Substitutions in a minibinder against a response regulator

The target was a response regulator, possibly a single domain of it.

Target sequence: MMEKHILIIEDDADIKDVLTAILSEEGYQITAILEADDIIKTVFEIKPDIIITDYILHGINGGEYCSQIKNHAETSHLPVIILSGYGKVLESLGHYGADMIINKPFENEELCNNVASLLNGQSAAMGKQ

Starting minibinder, the first template: SNPYDAFVNALVRESVELVKREGFDEEKIFNDNKDKLEARFYALVEENGMQLSDKEKAEVLEELLEIRREAIRKAIKALQ

Folding the sequences together gives this model.
Amino acid sequence: MMEKHILIIEDDADIKDVLTAILSEEGYQITAILEADDIIKTVFEIKPDIIITDYILHGINGGEYCSQIKNHAETSHLPVIILSGYGKVLESLGHYGADMIINKPFENEELCNNVASLLNGQSAAMGKQ
Amino acid sequence: SNPYDAFVNALVRESVELVKREGFDEEKIFNDNKDKLEARFYALVEENGMQLSDKEKAEVLEELLEIRREAIRKAIKALQ
Repeated sequence: MMEKHILIIEDDADIKDVLTAILSEEGYQITAILEADDIIKTVFEIKPDIIITDYILHGINGGEYCSQIKNHAETSHLPVIILSGYGKVLESLGHYGADMIINKPFENEELCNNVASLLNGQSAAMGKQ
Repeated sequence: SNPYDAFVNALVRESVELVKREGFDEEKIFNDNKDKLEARFYALVEENGMQLSDKEKAEVLEELLEIRREAIRKAIKALQ
């Protein structure tokens, strides 16, 4: 059985560790990073099945990562979740093409269920390319 | 894609430059730059014909101000 791989982008080391623990307990392979200089290169190297990024990071917003992923032909099929406390901004000014916004605060079960839901739809999304 | 993606991106990147230039007093940096952020948001709404009620504009602006605070805080933490 092939294990699904999650890329997590979170610049707070404690939050990064919590997210990793939650999702590892569900059986996912986790790569968690603080930032990506070139998100497309990072995605090609890591080959994740889903990306989870915090919205406001040091020096960049995670929507920029999402936009780049969705605008690149070879990565646009990958599900992207943005974790945010700023639902009004994302609703009104745009959500970068993200597959899902999870508003903070959220329950562990909410995160895990949403990740599983997007991964179950992944093969249909990949077929659209 | 949403043409407003660049607005928030610039806000976050600008916060790093503000901290580099003005130091590590989060509240001072925020207050000194609050009116400029507000003006930029209203200009964005007008320039793009956004259909936001006065209540919606206030709610979005409140969150943009909190984004600025978080970006400043993170920049200070990283540059200290």

All structures and changes in binding were predicted by computation, and none was measured at the bench.

Trial 1. Glu66Lys + Ala75Phe was predicted to be highly detrimental to binding relative to the template. Both sites lay on binder helix 3. Lys66 rested against target Tyr86 as the glutamate had, and Phe75 only grazed target His58 and Gly59. Binder Glu59 and Val60 lost their packing against target Lys88. The charge reversal may have disfavored that lysine, though neither substitution was tested alone.

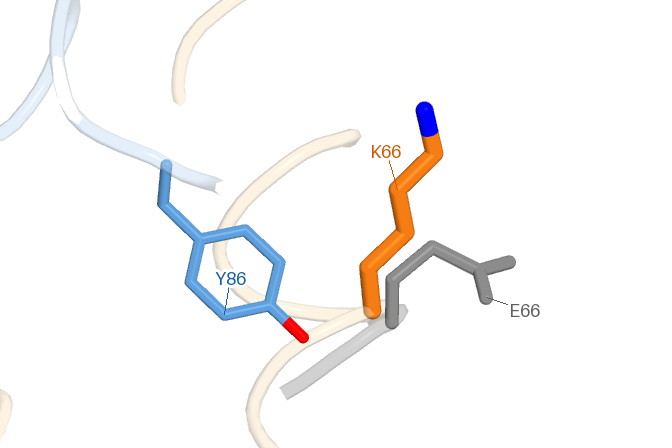
Glu66Lys beside target Tyr86, with the old side chain in gray, the new one in orange and the target in blue. Only one of the repeated predictions is pictured each time, with dashes for its possible hydrogen bonds; some don't hold up in repeat predictions, and the text doesn't count them.

Trial 2. Arg13Lys was evaluated, and this binder was predicted to bind about as strongly as the template, which was retained. On helix 1, either side chain only brushed target Gly59. Keeping the positive charge at such a peripheral site apparently changed little.

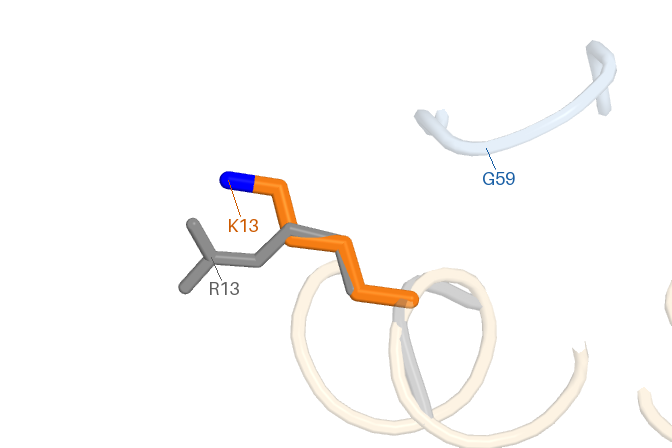
Arg13Lys near target Gly59.

Trial 3. The predicted affinity class for Val8Thr + Arg69Lys + Ala71Leu was essentially unaltered. On helix 1, Thr8 replaced the valine's glancing contacts with packing on target Leu93 and a hydrogen bond to Tyr96. On helix 3, Leu71 reached target Ile56, while position 69 stayed out of the interface. Binder Glu70 and Lys74 lost packing against target Tyr86 and Asp11, respectively, so gains and losses may have cancelled. The template was kept.

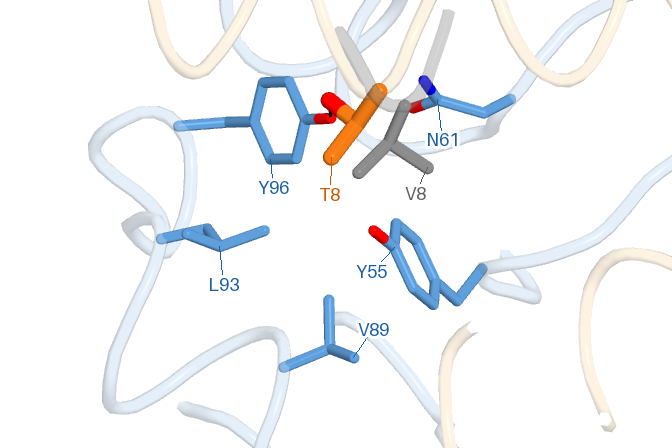
Val8Thr among target Tyr55, Asn61, Val89, Leu93 and Tyr96.

Trial 4. Had Val8Gln + Lys77Asn gone ahead, the template was expected to remain the better binder by far. The variant could not be placed reliably, so its contacts were unknown. Val8 had sat lightly among target Tyr55, Asn61, Val89, Leu93 and Tyr96, where a longer polar side chain might fit poorly. On helix 3, Asn77 removed a positive charge near target Asp12. Either change could have contributed.

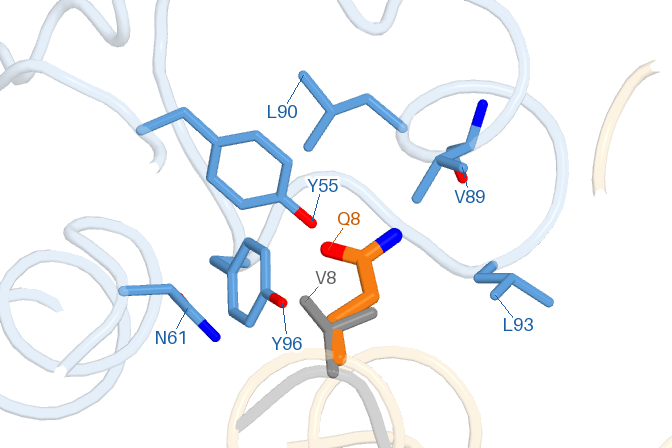
Val8Gln laid onto the template's pose, with target Tyr55, Asn61, Val89, Leu90, Leu93 and Tyr96.

Trial 5. What Asn2Ser + Met50Trp + Ala78Glu produced was weaker predicted binding. In the binder's loops, Ser2 gained a hydrogen bond to the backbone of target Leu93, but Trp50 lost the methionine's contact with that leucine. Glu78, on helix 3, still met target His58. Binder Glu59, Val60 and Glu63 each gave up an interaction with target Lys88, and these losses plausibly outweighed the gains.

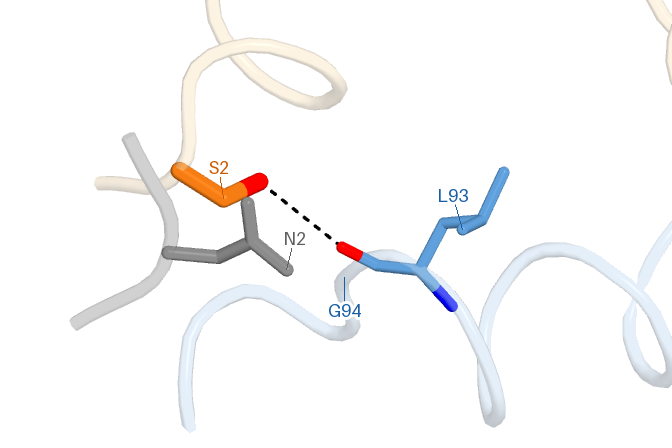
Asn2Ser beside target Leu93 and Gly94.

Trial 6. The takeaway for Phe41Trp + Ile67Leu was that predicted binding improved greatly, and this variant became the template. On helix 2, the larger Trp41 settled against target Leu93, which the phenylalanine had hardly reached, while binder Val60 and Leu64 let go of it. On helix 3, Leu67 kept target Ile56 and Tyr86 and traded Val89 for Tyr55. Covering the hydrophobic leucine with an indole ring was a plausible source of the gain, but the substitutions were not separated.

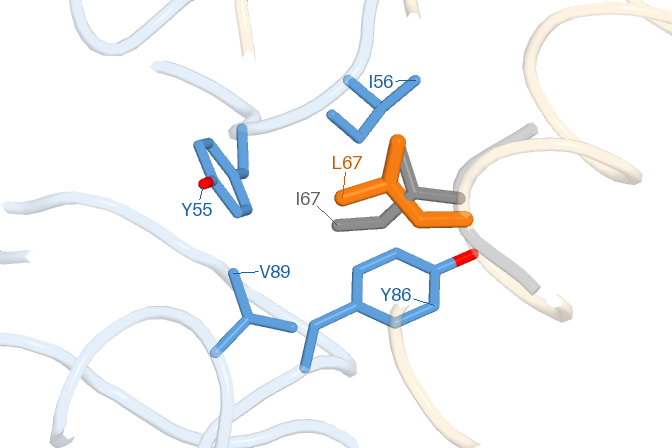
Ile67Leu among target Tyr55, Ile56, Tyr86 and Val89.

Trial 7. Val12Thr + Leu67Trp was computed to be severely detrimental to binding relative to the template. No dependable model of the complex emerged. Val12, on helix 1, had lain against target Gly59 and Ile60, and Leu67 against target Tyr55, Ile56 and Tyr86. A hydroxyl at the first site or a bulky ring at the second could have spoiled this nonpolar packing.

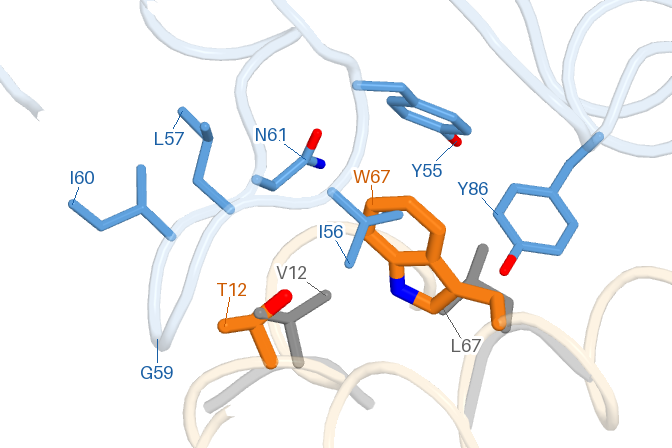
Val12Thr + Leu67Trp laid onto the template's pose, with target Tyr55, Ile56, Gly59, Ile60 and Tyr86.

Trial 8. Lys74Ser was evaluated, and this binder was predicted to bind more weakly than the template. From helix 3, Lys74 had packed against target Asp11 and Leu57, formed a salt bridge with Asp11 and donated a hydrogen bond to the Ile56 backbone. Serine managed only a hydrogen bond to Asp11. This single substitution suggested that the acidic site favored a long, positively charged side chain.

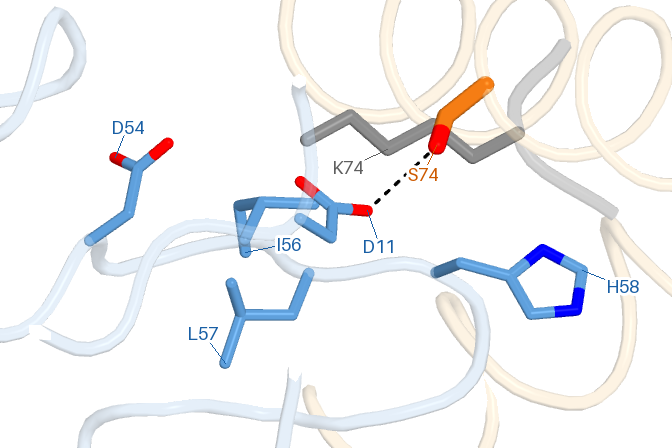
Lys74Ser with target Asp11, Asp54, Ile56, Leu57 and His58.

Trial 9. The predicted affinity class for Tyr4Ala + Arg13Gln + Leu64Ala was heavily compromised. On helix 1, Ala4 still touched target Leu93, and Gln13 stayed marginal near target Gly59. On helix 3, Ala64 scarcely reached target Val89, against which the leucine had packed. Truncating two large side chains probably cost hydrophobic burial and perhaps loosened the binder's fold, although their shares were unresolved.

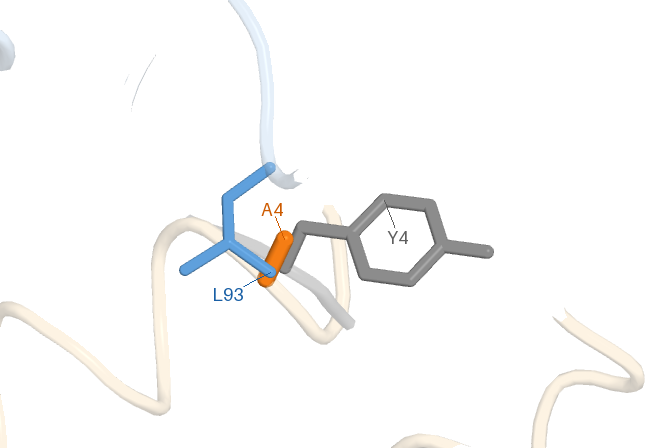
Tyr4Ala beside target Leu93.

Trial 10. Had Val8Ser + Val12Tyr been adopted, the template was expected to be much the better binder. Ser8 remained as loosely engaged as the valine. Tyr12 preserved the packing on target Gly59 and Ile60 and added hydrogen bonds to the target backbone at Leu57 and Gly59, while binder Lys74 shifted its packing from target Asp11 to Ile56. These contacts did not explain so large a drop.

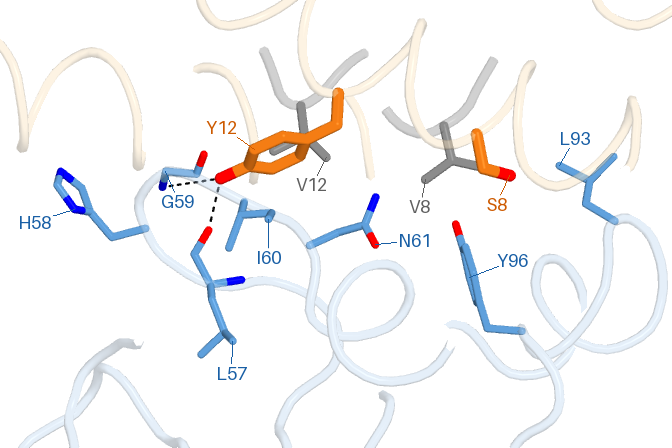
Val8Ser + Val12Tyr with target Leu57 through Asn61, Leu93 and Tyr96.

Trial 11. What Val60Ile + Glu63Tyr + Lys74Tyr produced was far weaker predicted binding, with no trustworthy placement on the target. All three sites lay on helix 3. Val60 had contacted target Lys88 and Val89, Glu63 had accepted hydrogen bonds from the target backbone at Gly87, Lys88 and Val89, and Lys74 had paired with target Asp11. Bulky, neutral tyrosines presumably could not reproduce the charged residues' interactions.

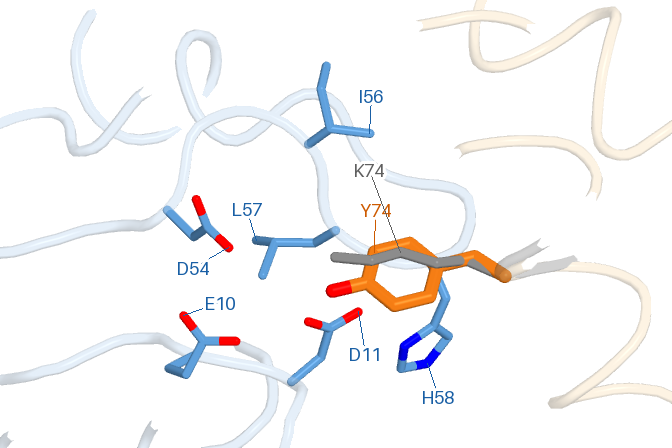
Lys74Tyr laid onto the template's pose, with target Glu10, Asp11, Asp54, Ile56, Leu57 and His58.

Trial 12. The takeaway for Val60Ile alone was that modelled binding deteriorated. Isoleucine leaned on target Ser92 instead of Lys88 and Val89, suggesting that the valine's niche had little room for an extra carbon. The loss was smaller than in trial 11, which implied that one or both tyrosines had added to the damage there.

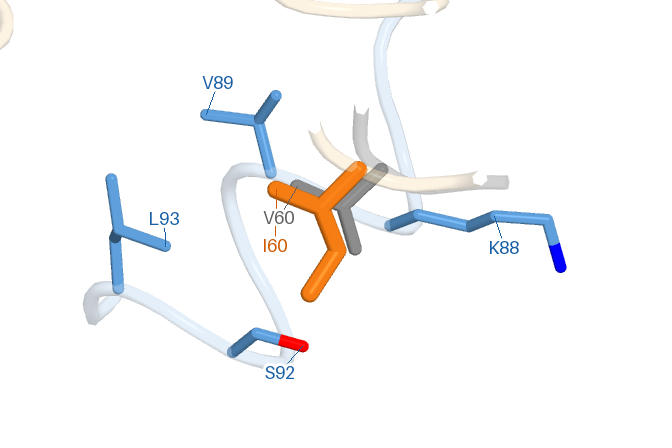
Val60Ile with target Lys88, Val89, Ser92 and Leu93.

Trial 13. Arg13His + Glu63Asp was predicted to be strongly detrimental to binding relative to the template. His13 lost an already faint contact with target Gly59. Asp63 still packed against target Tyr86 and Lys88 and bonded to the Gly87 and Lys88 backbone, but no longer to that of Val89. The carboxylate probably needed glutamate's reach to cap the start of this target helix fully, though a contribution from His13 could not be excluded.

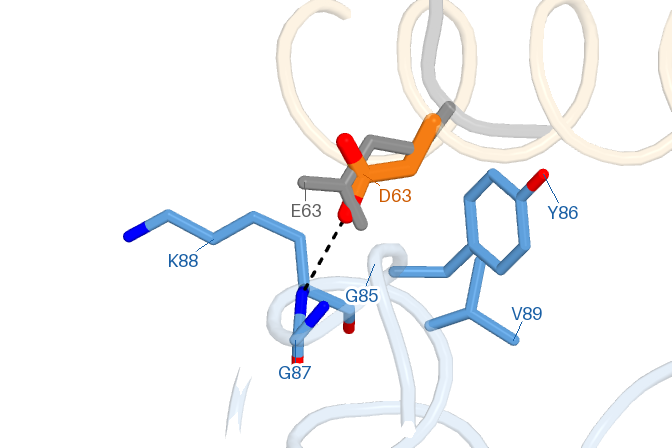
Glu63Asp beside target Gly85, Tyr86, Gly87, Lys88 and Val89.

Trial 14. Asp5Glu was evaluated, and this binder was predicted to bind more strongly than the template, which it replaced. On helix 1, Asp5 had simply rested against target Tyr96. Glu5 also packed against target Gly94 and formed hydrogen bonds involving the backbone with Leu93 and Tyr96. Nearby, binder Asn9 switched a hydrogen bond from target Glu64 to Tyr96, and binder Arg13 gained a salt bridge with Glu64. The extra methylene seemed to seat the helix better against this target loop.

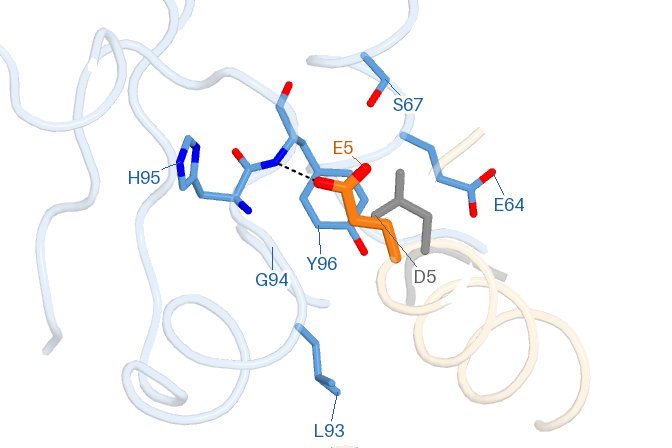
Asp5Glu with target Glu64, Ser67, Leu93, Gly94, His95 and Tyr96.

Trial 15. The predicted affinity class for Tyr4Arg + Val16Tyr + Leu67Ile was improved, and all three were carried into the template. Arg4 maintained the packing against target Leu93. Further along helix 1, Tyr16 lay against target His58 and Gly59, a loop the valine had only skimmed. Position 67 returned to isoleucine, exchanging target Tyr55 for Val89. The aromatic ring's reach may have helped, but no substitution could be credited alone.

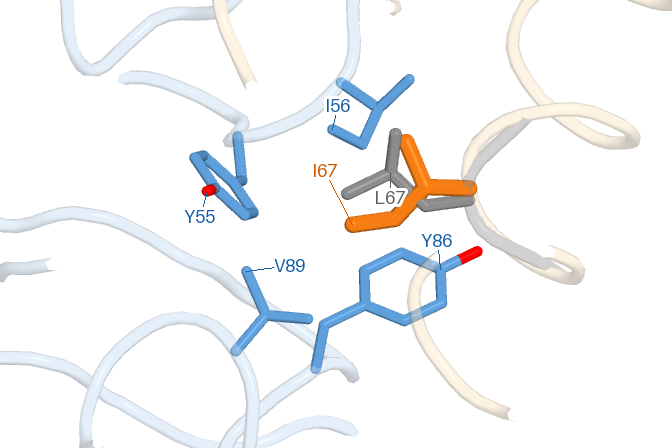
Leu67Ile among target Tyr55, Ile56, Tyr86 and Val89.

Trial 16. Had Asn9Leu + Val12Asp + Lys74Gln gone ahead, the template was expected to be the better binder by a wide margin. On helix 1, Leu9 could touch target Asn61 and Tyr96 but lacked the asparagine's hydrogen bonds to them. Asp12 lost the valine's packing across target Gly59, Ile60 and Asn61. Gln74 kept only target His58, forfeiting salt bridges to Asp11 and Asp54. Each change plausibly mismatched the chemistry of its site.

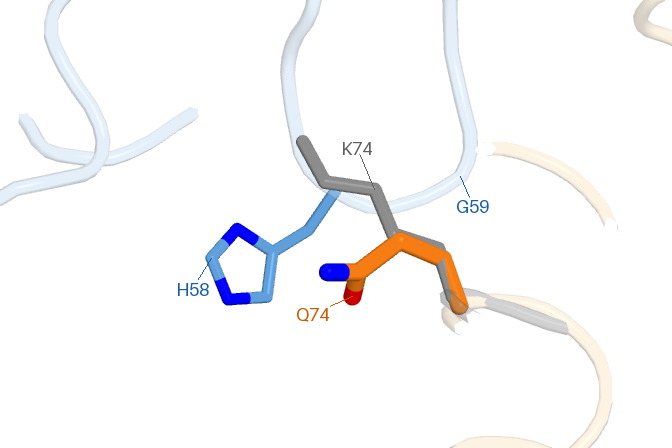
Lys74Gln near target His58 and Gly59, with the template laid onto the variant's pose.

Trial 17. What Glu66Met produced was essentially unaltered predicted binding, and the template stayed. Methionine lay against target Tyr86 just as glutamate had, so the negative charge appeared dispensable. The loss in trial 1 therefore more likely came from the added positive charge, from Phe75, or from both.

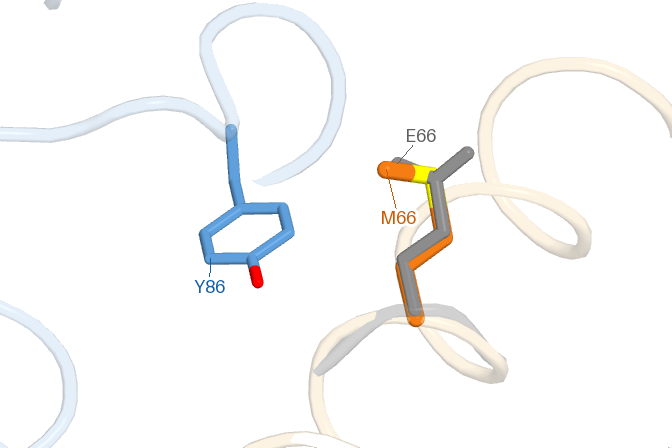
Glu66Met beside target Tyr86.

Trial 18. The takeaway for Val12Leu + Lys74Gly was that computed binding deteriorated. Leu12 held on to target Gly59 and Asn61 but not Ile60. Gly74 only grazed target His58, losing the salt bridges to Asp11 and Asp54 and the hydrogen bond to the Ile56 backbone. Judging from trial 8, removing the lysine could have accounted for the decline, leaving the effect of Leu12 uncertain.

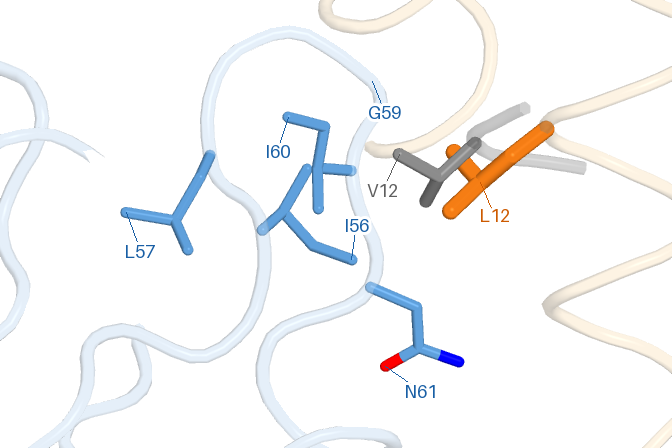
Val12Leu with target Ile56, Leu57, Gly59, Ile60 and Asn61.

The best design was the template from trial 15, which differed from the start by Tyr4Arg + Asp5Glu + Val16Tyr + Phe41Trp. It was predicted to bind far better than the starting minibinder, and its interface was modelled with confidence.

Final sequence: SNPREAFVNALVRESYELVKREGFDEEKIFNDNKDKLEARWYALVEENGMQLSDKEKAEVLEELLEIRREAIRKAIKALQ

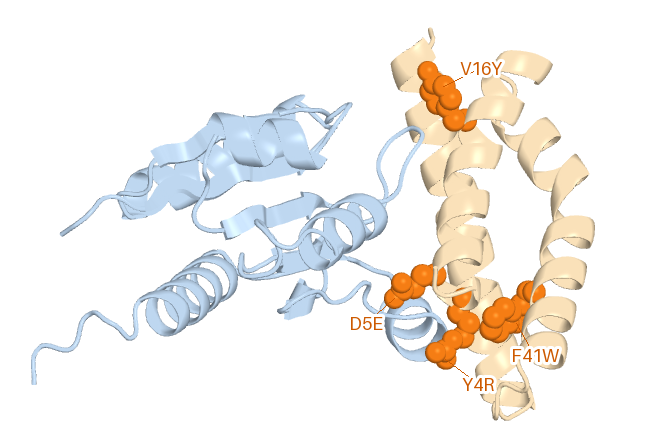
The final complex, with the target in pale blue, the binder in pale orange and side chains that differ from the start as orange spheres.

Overall, the predictions favored two long, charged anchors on binder helix 3: Glu63, facing the target backbone from Gly87 to Val89, and Lys74, facing target Asp11 and Asp54. Alongside them, they favored moderately sized aliphatic residues against the target surface around Ile56, Tyr86 and Val89, namely valine at 60, leucine at 64 and isoleucine or leucine at 67.

On binder helix 1, the favored pattern was glutamate at 5 for the target's Leu93 to Tyr96 stretch, a hydrogen-bonding asparagine at 9, and a compact valine at 12 and aromatic tyrosine at 16 along the target's His58 to Asn61 loop. Binder Trp41 and Met50 helped cover target Leu93. Among these preferences, only those at 5, 60 and 74 rested on single substitutions.

The predictions tolerated Arg13Lys and Glu66Met in the templates where they were tried. They argued against replacing Lys74 or enlarging Val60 and, less directly, against shortening Glu63 or Leu64, putting a polar residue at 12, or placing a bulky ring at 63 or 67.